A nanobody against a TACK group cupin, one swap at a time

A valine on a loop of the target sits at the centre of this binding site, with all three of the nanobody's binding loops (CDRs) gathered around it. The target is a cupin type-2 domain-containing protein from the TACK group, possibly just one domain of it. Every structure and every effect on binding described here is a computational prediction, not a measurement.

The target: MIVRRIGNYKPFTTVDGCRIVEVIGMKTTKTKDVSVAYATVKPKQKTLTHNHEFVEVYVILKGRGVMYIDSESKPVKKGDNILIPAKKWHCIENTGKTNLKIMCICTPAFSKEKTKLRNL

The starting nanobody: QVQLVESGGGLVQAGGSLRLSCAASGATSSLAAMTWFRQAPGKEREFVAAVITVTGKTTYLPSVKGRFTISRDNAKNTVYLQMSSLKPEDTAVYYCGGGGLFSEIKESGVDYWGQGTQVTVSS

Co-folded model of the target and the binder:
Amino acid sequence: MIVRRIGNYKPFTTVDGCRIVEVIGMKTTKTKDVSVAYATVKPKQKTLTHNHEFVEVYVILKGRGVMYIDSESKPVKKGDNILIPAKKWHCIENTGKTNLKIMCICTPAFSKEKTKLRNL
Amino acid sequence: QVQLVESGGGLVQAGGSLRLSCAASGATSSLAAMTWFRQAPGKEREFVAAVITVTGKTTYLPSVKGRFTISRDNAKNTVYLQMSSLKPEDTAVYYCGGGGLFSEIKESGVDYWGQGTQVTVSS
Repeated sequence: MIVRRIGNYKPFTTVDGCRIVEVIGMKTTKTKDVSVAYATVKPKQKTLTHNHEFVEVYVILKGRGVMYIDSESKPVKKGDNILIPAKKWHCIENTGKTNLKIMCICTPAFSKEKTKLRNL
Repeated sequence: QVQLVESGGGLVQAGGSLRLSCAASGATSSLAAMTWFRQAPGKEREFVAAVITVTGKTTYLPSVKGRFTISRDNAKNTVYLQMSSLKPEDTAVYYCGGGGLFSEIKESGVDYWGQGTQVTVSS
């Protein structure tokens, strides 16, 4: 039985300023079928637009923002669950005054090699 | 695979200027950030500057802010470090680094490194 607690692992900061900690996945548990990570987006920050070759779900744990998927956008808040189909361009913006906290679930497990950036 | 090649290092008197270049080749469209680090003799490698390729946002080591400028030429896939008001304590091997979106700007998170270029500032 594998039990992983988010407070026990050191987060890293991505190039767009998100703090991320993986608790389950290829880097941690060597799990290929699924990954679970926790992301923090600072107030008034917007993630870079990217896509993945895998499906992703964002679970909003705290705060509020706007989710962008391709040409669509929608306000999101604590308790919302966002399905991001594979290969869809997406980013999320923290429109609040406090940290936006997100659980990120990927199937298959997250791989940065299968991530593309959208050029401006 | 991305390859990084630095150039432009050399010997310069205190107060002088140098421009370092870092040419990127290969799968350069995957790079989200390009960075400069430096390592003085007997010291650990330290962050100097970074630029986010998509936004152009820059970050600097506090001791070089105002003296060093990082910039990027998108057409040439080249990052520059313009160094001015150089001091003897700026003497180091300067390394270009690069990484994707989920890489860190700090040393342990850099995906690709150049070979380094020596900068020596005489008093």

Numbering runs sequentially along each chain, with no antibody scheme. The valine is target Val15. The binder's Ala32 and Ala33 in CDR1 and Ile52 in CDR2 rest against it, while Leu101 and Ser103 in CDR3 form backbone-to-backbone hydrogen bonds with it. Each trial makes one swap in the parent, meaning the best design so far.

Trial 1. Does Phe102Thr raise binding? Result: It doesn't; predicted binding falls. In the parent, this CDR3 ring nestles among target Ile20, His50, Phe110 and Thr115. With threonine, no reliable bound arrangement emerges. A short, polar side chain probably cannot fill that largely hydrophobic pocket.

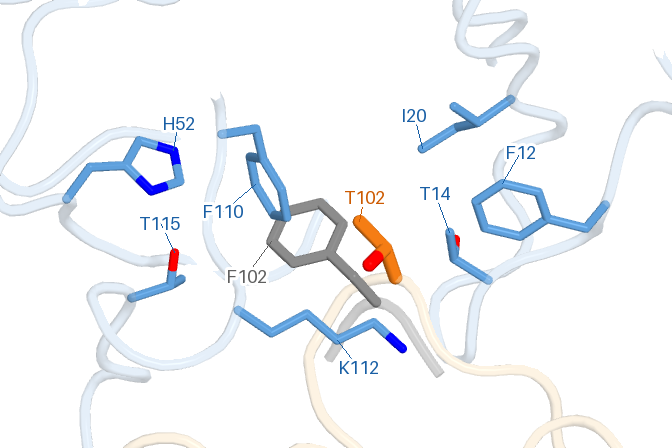
Phe102Thr among target residues including Ile20, Phe110 and Thr115, with the old side chain gray, the new one orange and the target's residues blue. These views use one predicted model apiece and draw its polar contacts as dashes; the description keeps to bonds found in a majority of the models.

Trial 2. Should Ala32Met be avoided? Result: Yes, modelled binding drops. The binder's Ala32 lays its methyl group against target Val15, whereas the methionine variant has no convincing placement on the target. Methionine is hydrophobic too, so the likely trouble is a lack of room.

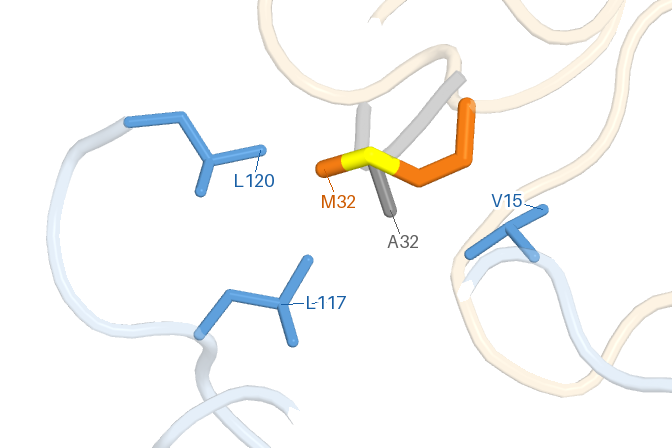
Ala32Met beside target Val15, Leu117 and Leu120.

Trial 3. If we swap in Leu31Phe, does the binder hold the target any differently? Result: Not really; the predicted hold is about the same. Leucine at this CDR1 position only grazes target Leu117, and phenylalanine grazes Leu117 and Leu120. The position seems too peripheral for a bigger side chain to add much, and the parent keeps Leu31.

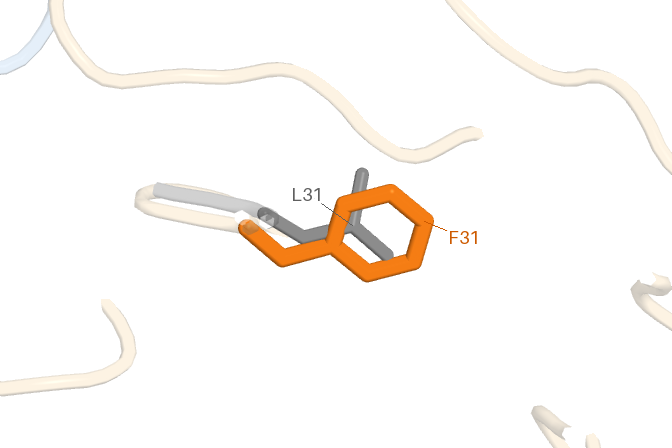
Leu31Phe, with no target residue close enough to be drawn.

Trial 4. How does Phe102Leu rate as a change to binding? Result: Harmful, according to the prediction. The parent's ring contacts target Ile20, His50, Phe110 and Thr115, but the leucine variant cannot be placed with confidence. Hydrophobicity alone is apparently not enough: the pocket may need the size and flat face of a ring.

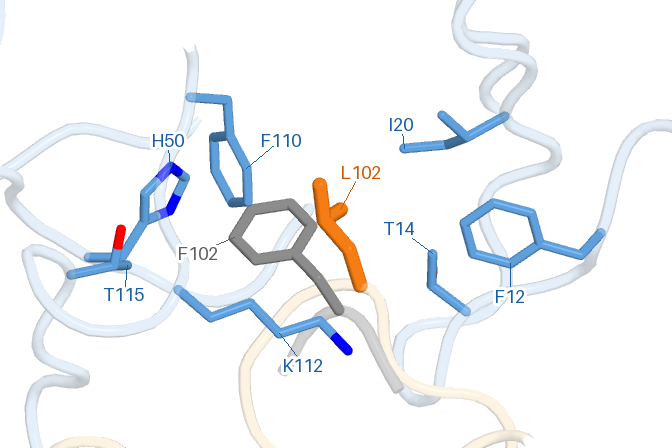
Phe102Leu among target residues including Ile20, His50, Phe110 and Thr115.

Trial 5. Does Leu101Ala improve binding? Result: No, it lowers the computed binding. Besides its backbone bond to target Val15, the binder's Leu101 reaches target Asp16, Leu48, His50 and Leu117. Alanine leaves the bound arrangement uncertain. It could in principle make the same backbone bond, which suggests that the side chain's packing matters in its own right.

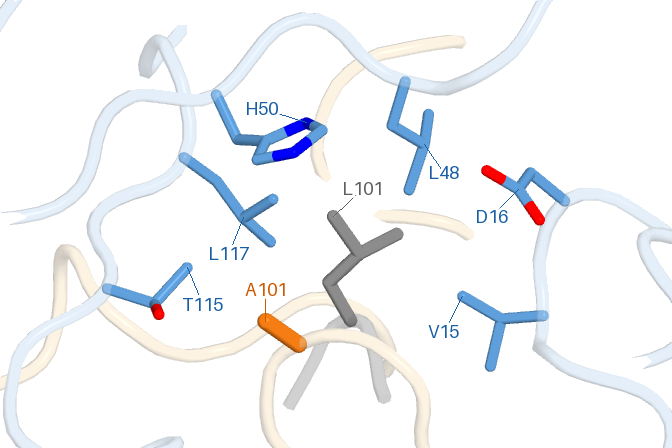
Leu101Ala with target Val15, Asp16, Leu48, His50, Thr115 and Leu117.

Trial 6. Is Gly100Tyr a swap to avoid? Result: No, it boosts predicted binding. Glycine at this CDR3 position merely brushes target Val15, while tyrosine lies against target Lys112 and Glu113. A broad ring suits the hydrocarbon stretches of those long, charged side chains.

Other contacts shift too. The binder's Val54 meets target Leu117, its Phe102 meets target Thr14, and its Ser103 forms a hydrogen bond to target Lys112. A close approach of like charges, between binder Lys106 and target Lys10, disappears. Any of these may contribute, and the Tyr100 design becomes the parent.

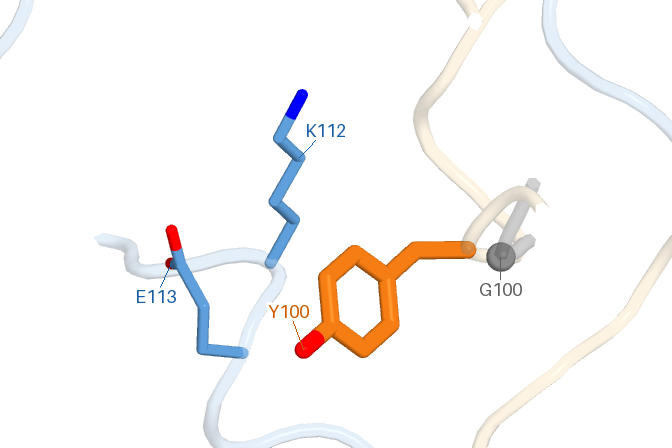
Gly100Tyr next to target Lys112 and Glu113.

Trial 7. With Phe102Gly, does the binder's grip change? Result: Yes, it loses hold in the model. In this parent, the ring contacts target Thr14, Ile20, His50, His52, Phe110 and Thr115. Glycine only skims target Phe12, Thr14, Phe110 and Lys112, and the backbone bond between binder Leu101 and target Val15 is lost. The ring probably both fills the pocket and steadies the neighbouring backbone.

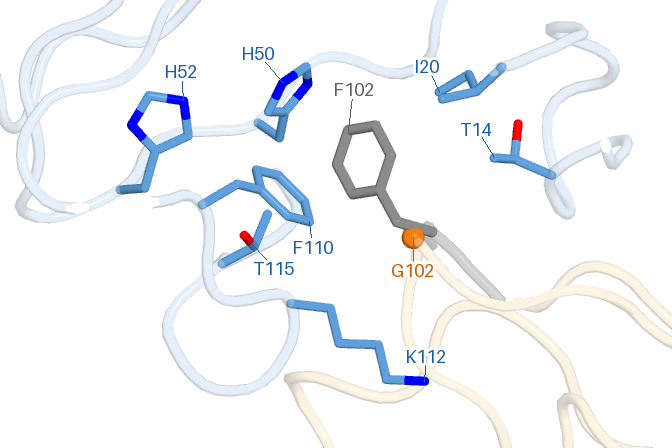
Phe102Gly among target residues including Thr14, Ile20, His50, His52 and Phe110.

Trial 8. How should we rate Thr53Tyr? Result: Very harmful to predicted binding. Threonine at this CDR2 position lightly touches target Leu117. Tyrosine finds no consistent contact, and the binder's Val54 loses its packing against Leu117. The bulky ring may disturb CDR2, though such small contact changes do not fully explain so large a drop.

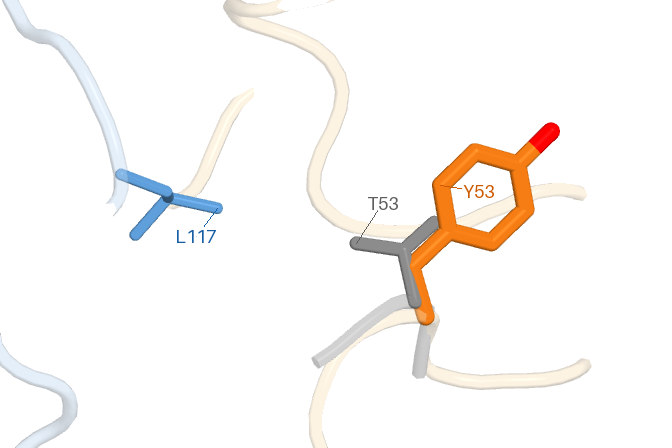
Thr53Tyr near target Leu117.

Trial 9. Does Phe102Leu raise binding now that the parent carries Tyr100? Result: It doesn't; computed binding falls sharply. The ring's contacts, from target Thr14 and Ile20 across to Phe110 and Thr115, again give way to a complex that cannot be modelled reliably. The neighbouring tyrosine does not appear to make the binder's Phe102 replaceable.

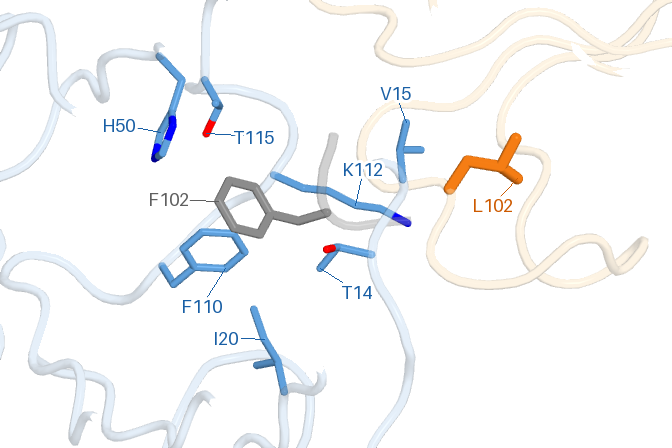
Phe102Leu laid onto the parent's pose, with target residues including Thr14, Ile20, His50 and Phe110.

Trial 10. Should we steer clear of Ala32Pro? Result: Yes, predicted binding drops steeply. Alanine's contact with target Val15 is replaced by no dependable binding position at all. Proline restricts the backbone and adds bulk close to it. Taken with the methionine result, this suggests a snug spot best suited to a small side chain on an ordinary backbone.

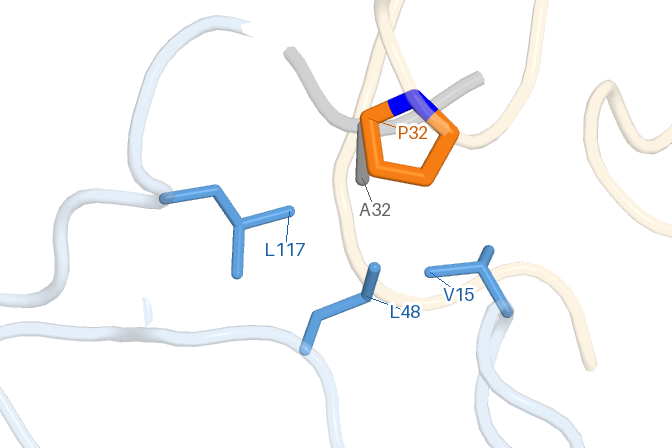
Ala32Pro beside target Val15, Leu48 and Leu117.

Trial 11. If we swap in Leu101Pro, does the binder hold on any differently? Result: Yes, its modelled hold is much weaker. Leucine supplies a backbone bond to target Val15 and packing against target Asp16, Leu48, His50 and Leu117; with proline, no trustworthy complex emerges. Like alanine, proline lacks leucine's reach, and it may also bend CDR3 away from its backbone pairing.

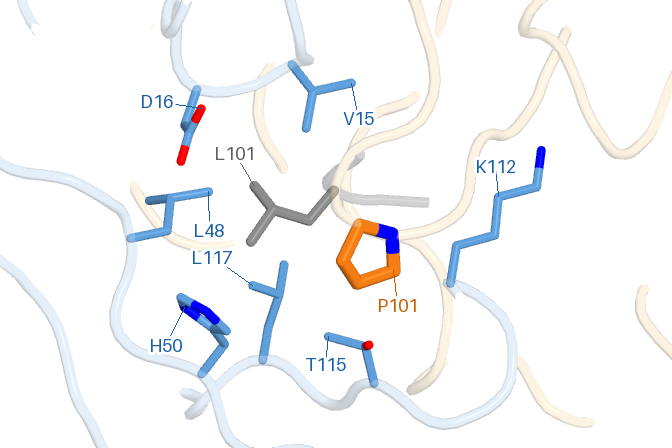
Leu101Pro among target residues including Val15, Asp16, Leu48, His50 and Leu117.

Trial 12. How does Gly99Leu rate? Result: Strongly beneficial, as computed. Glycine at this CDR3 position has no stable target contact, and leucine just brushes target Val15. The binder's Glu104 gains packing against target Thr13, while its Phe102 loses touch with target His52. These contacts hardly account for the size of the gain; leucine may instead help hold the loop in its bound shape. The design with Leu99 and Tyr100 becomes the parent.

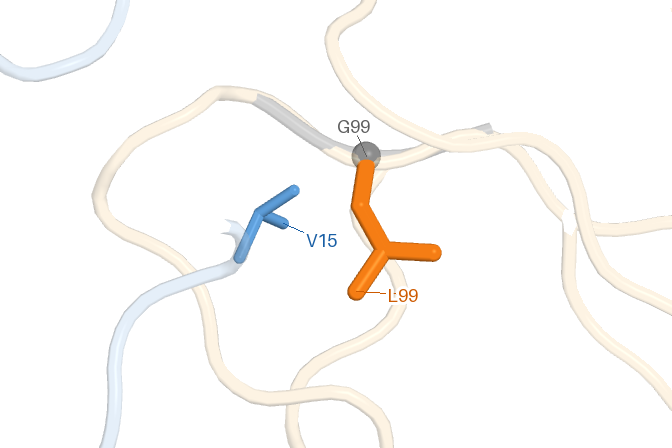
Gly99Leu near target Val15.

Trial 13. Does Glu104Phe strengthen binding? Result: No, it greatly lowers predicted binding. Glutamate at this CDR3 position lies along target Phe12 and Thr13 and hydrogen-bonds to the Thr13 backbone. Phenylalanine keeps only the Phe12 contact. The binder's Val54 also parts from target Leu48, and its Phe102 from target Thr14. This strand seems to want a hydrogen-bonding partner, a role that phenylalanine's ring cannot take over.

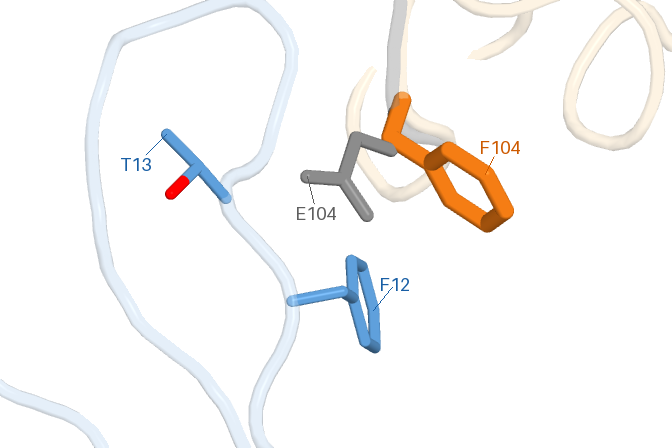
Glu104Phe against target Phe12 and Thr13.

Trial 14. Is Tyr100Arg best avoided? Result: Yes, binding is predicted to drop. Arginine lies against target Lys112 and Glu113 just as tyrosine does, and the binder's Phe102 regains target His52, so the contacts alone do not explain the loss. A positive charge beside Lys112 may be costly, or a flexible chain may fit less well than a ring.

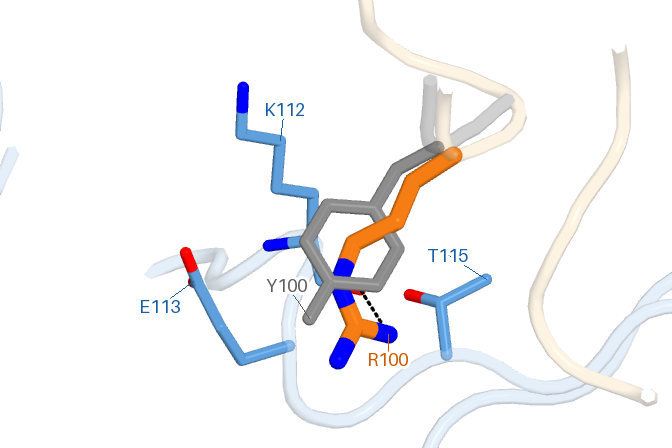
Tyr100Arg with target Lys112, Glu113 and Thr115.

Trial 15. With Asp111Trp, does the binder hold the target any differently? Result: Yes, it loses much of its computed hold. The binder's Asp111, in CDR3, forms a salt bridge with target Lys112, and the tryptophan variant settles into no clear position on the target. Losing the charge pair is a likely cause, though the added bulk could also be responsible.

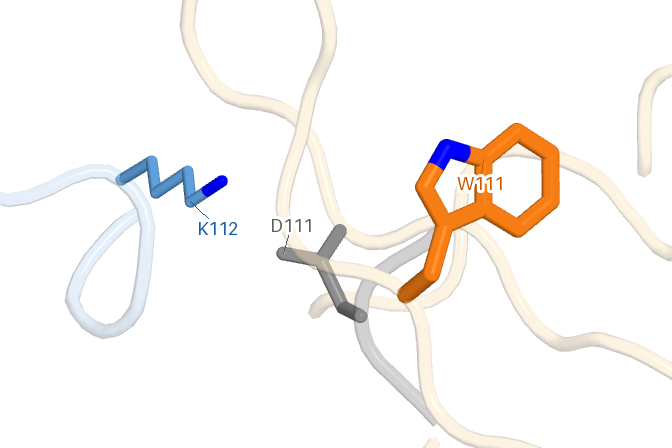
Asp111Trp laid onto the parent's pose, near target Lys112.

The best design overall is the starting nanobody with Gly99Leu + Gly100Tyr. It is predicted to bind far better than the start, and its interface is modelled with confidence.

The final nanobody: QVQLVESGGGLVQAGGSLRLSCAASGATSSLAAMTWFRQAPGKEREFVAAVITVTGKTTYLPSVKGRFTISRDNAKNTVYLQMSSLKPEDTAVYYCGGLYLFSEIKESGVDYWGQGTQVTVSS

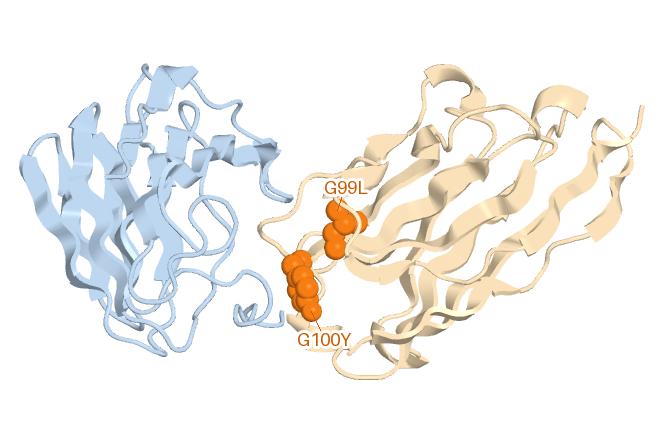
The whole final complex, with the target pale blue, the binder pale orange and the side chains that differ from the start as orange spheres.

What does this target want from a binder? The predictions favor an interface carried mainly by CDR3, with backbone bonds from binder positions 101 and 103 to target Val15. They favor leucine at 101, reaching target Leu48, His50 and Leu117, and phenylalanine at 102, filling the pocket by target Ile20 and Phe110. Around that core, they prefer leucine at binder position 99, tyrosine at 100 against target Lys112 and Glu113, glutamate at 104 for the backbone of target Thr13, and aspartate at 111 to pair with target Lys112.

The same predictions argue against smaller side chains at binder positions 101 and 102, proline at 32 or 101, arginine at 100, and aromatic rings in place of the acids at 104 and 111. In the other loops, they favor keeping the binder's Ala32 and Thr53 compact, while position 31 takes leucine or phenylalanine about equally well.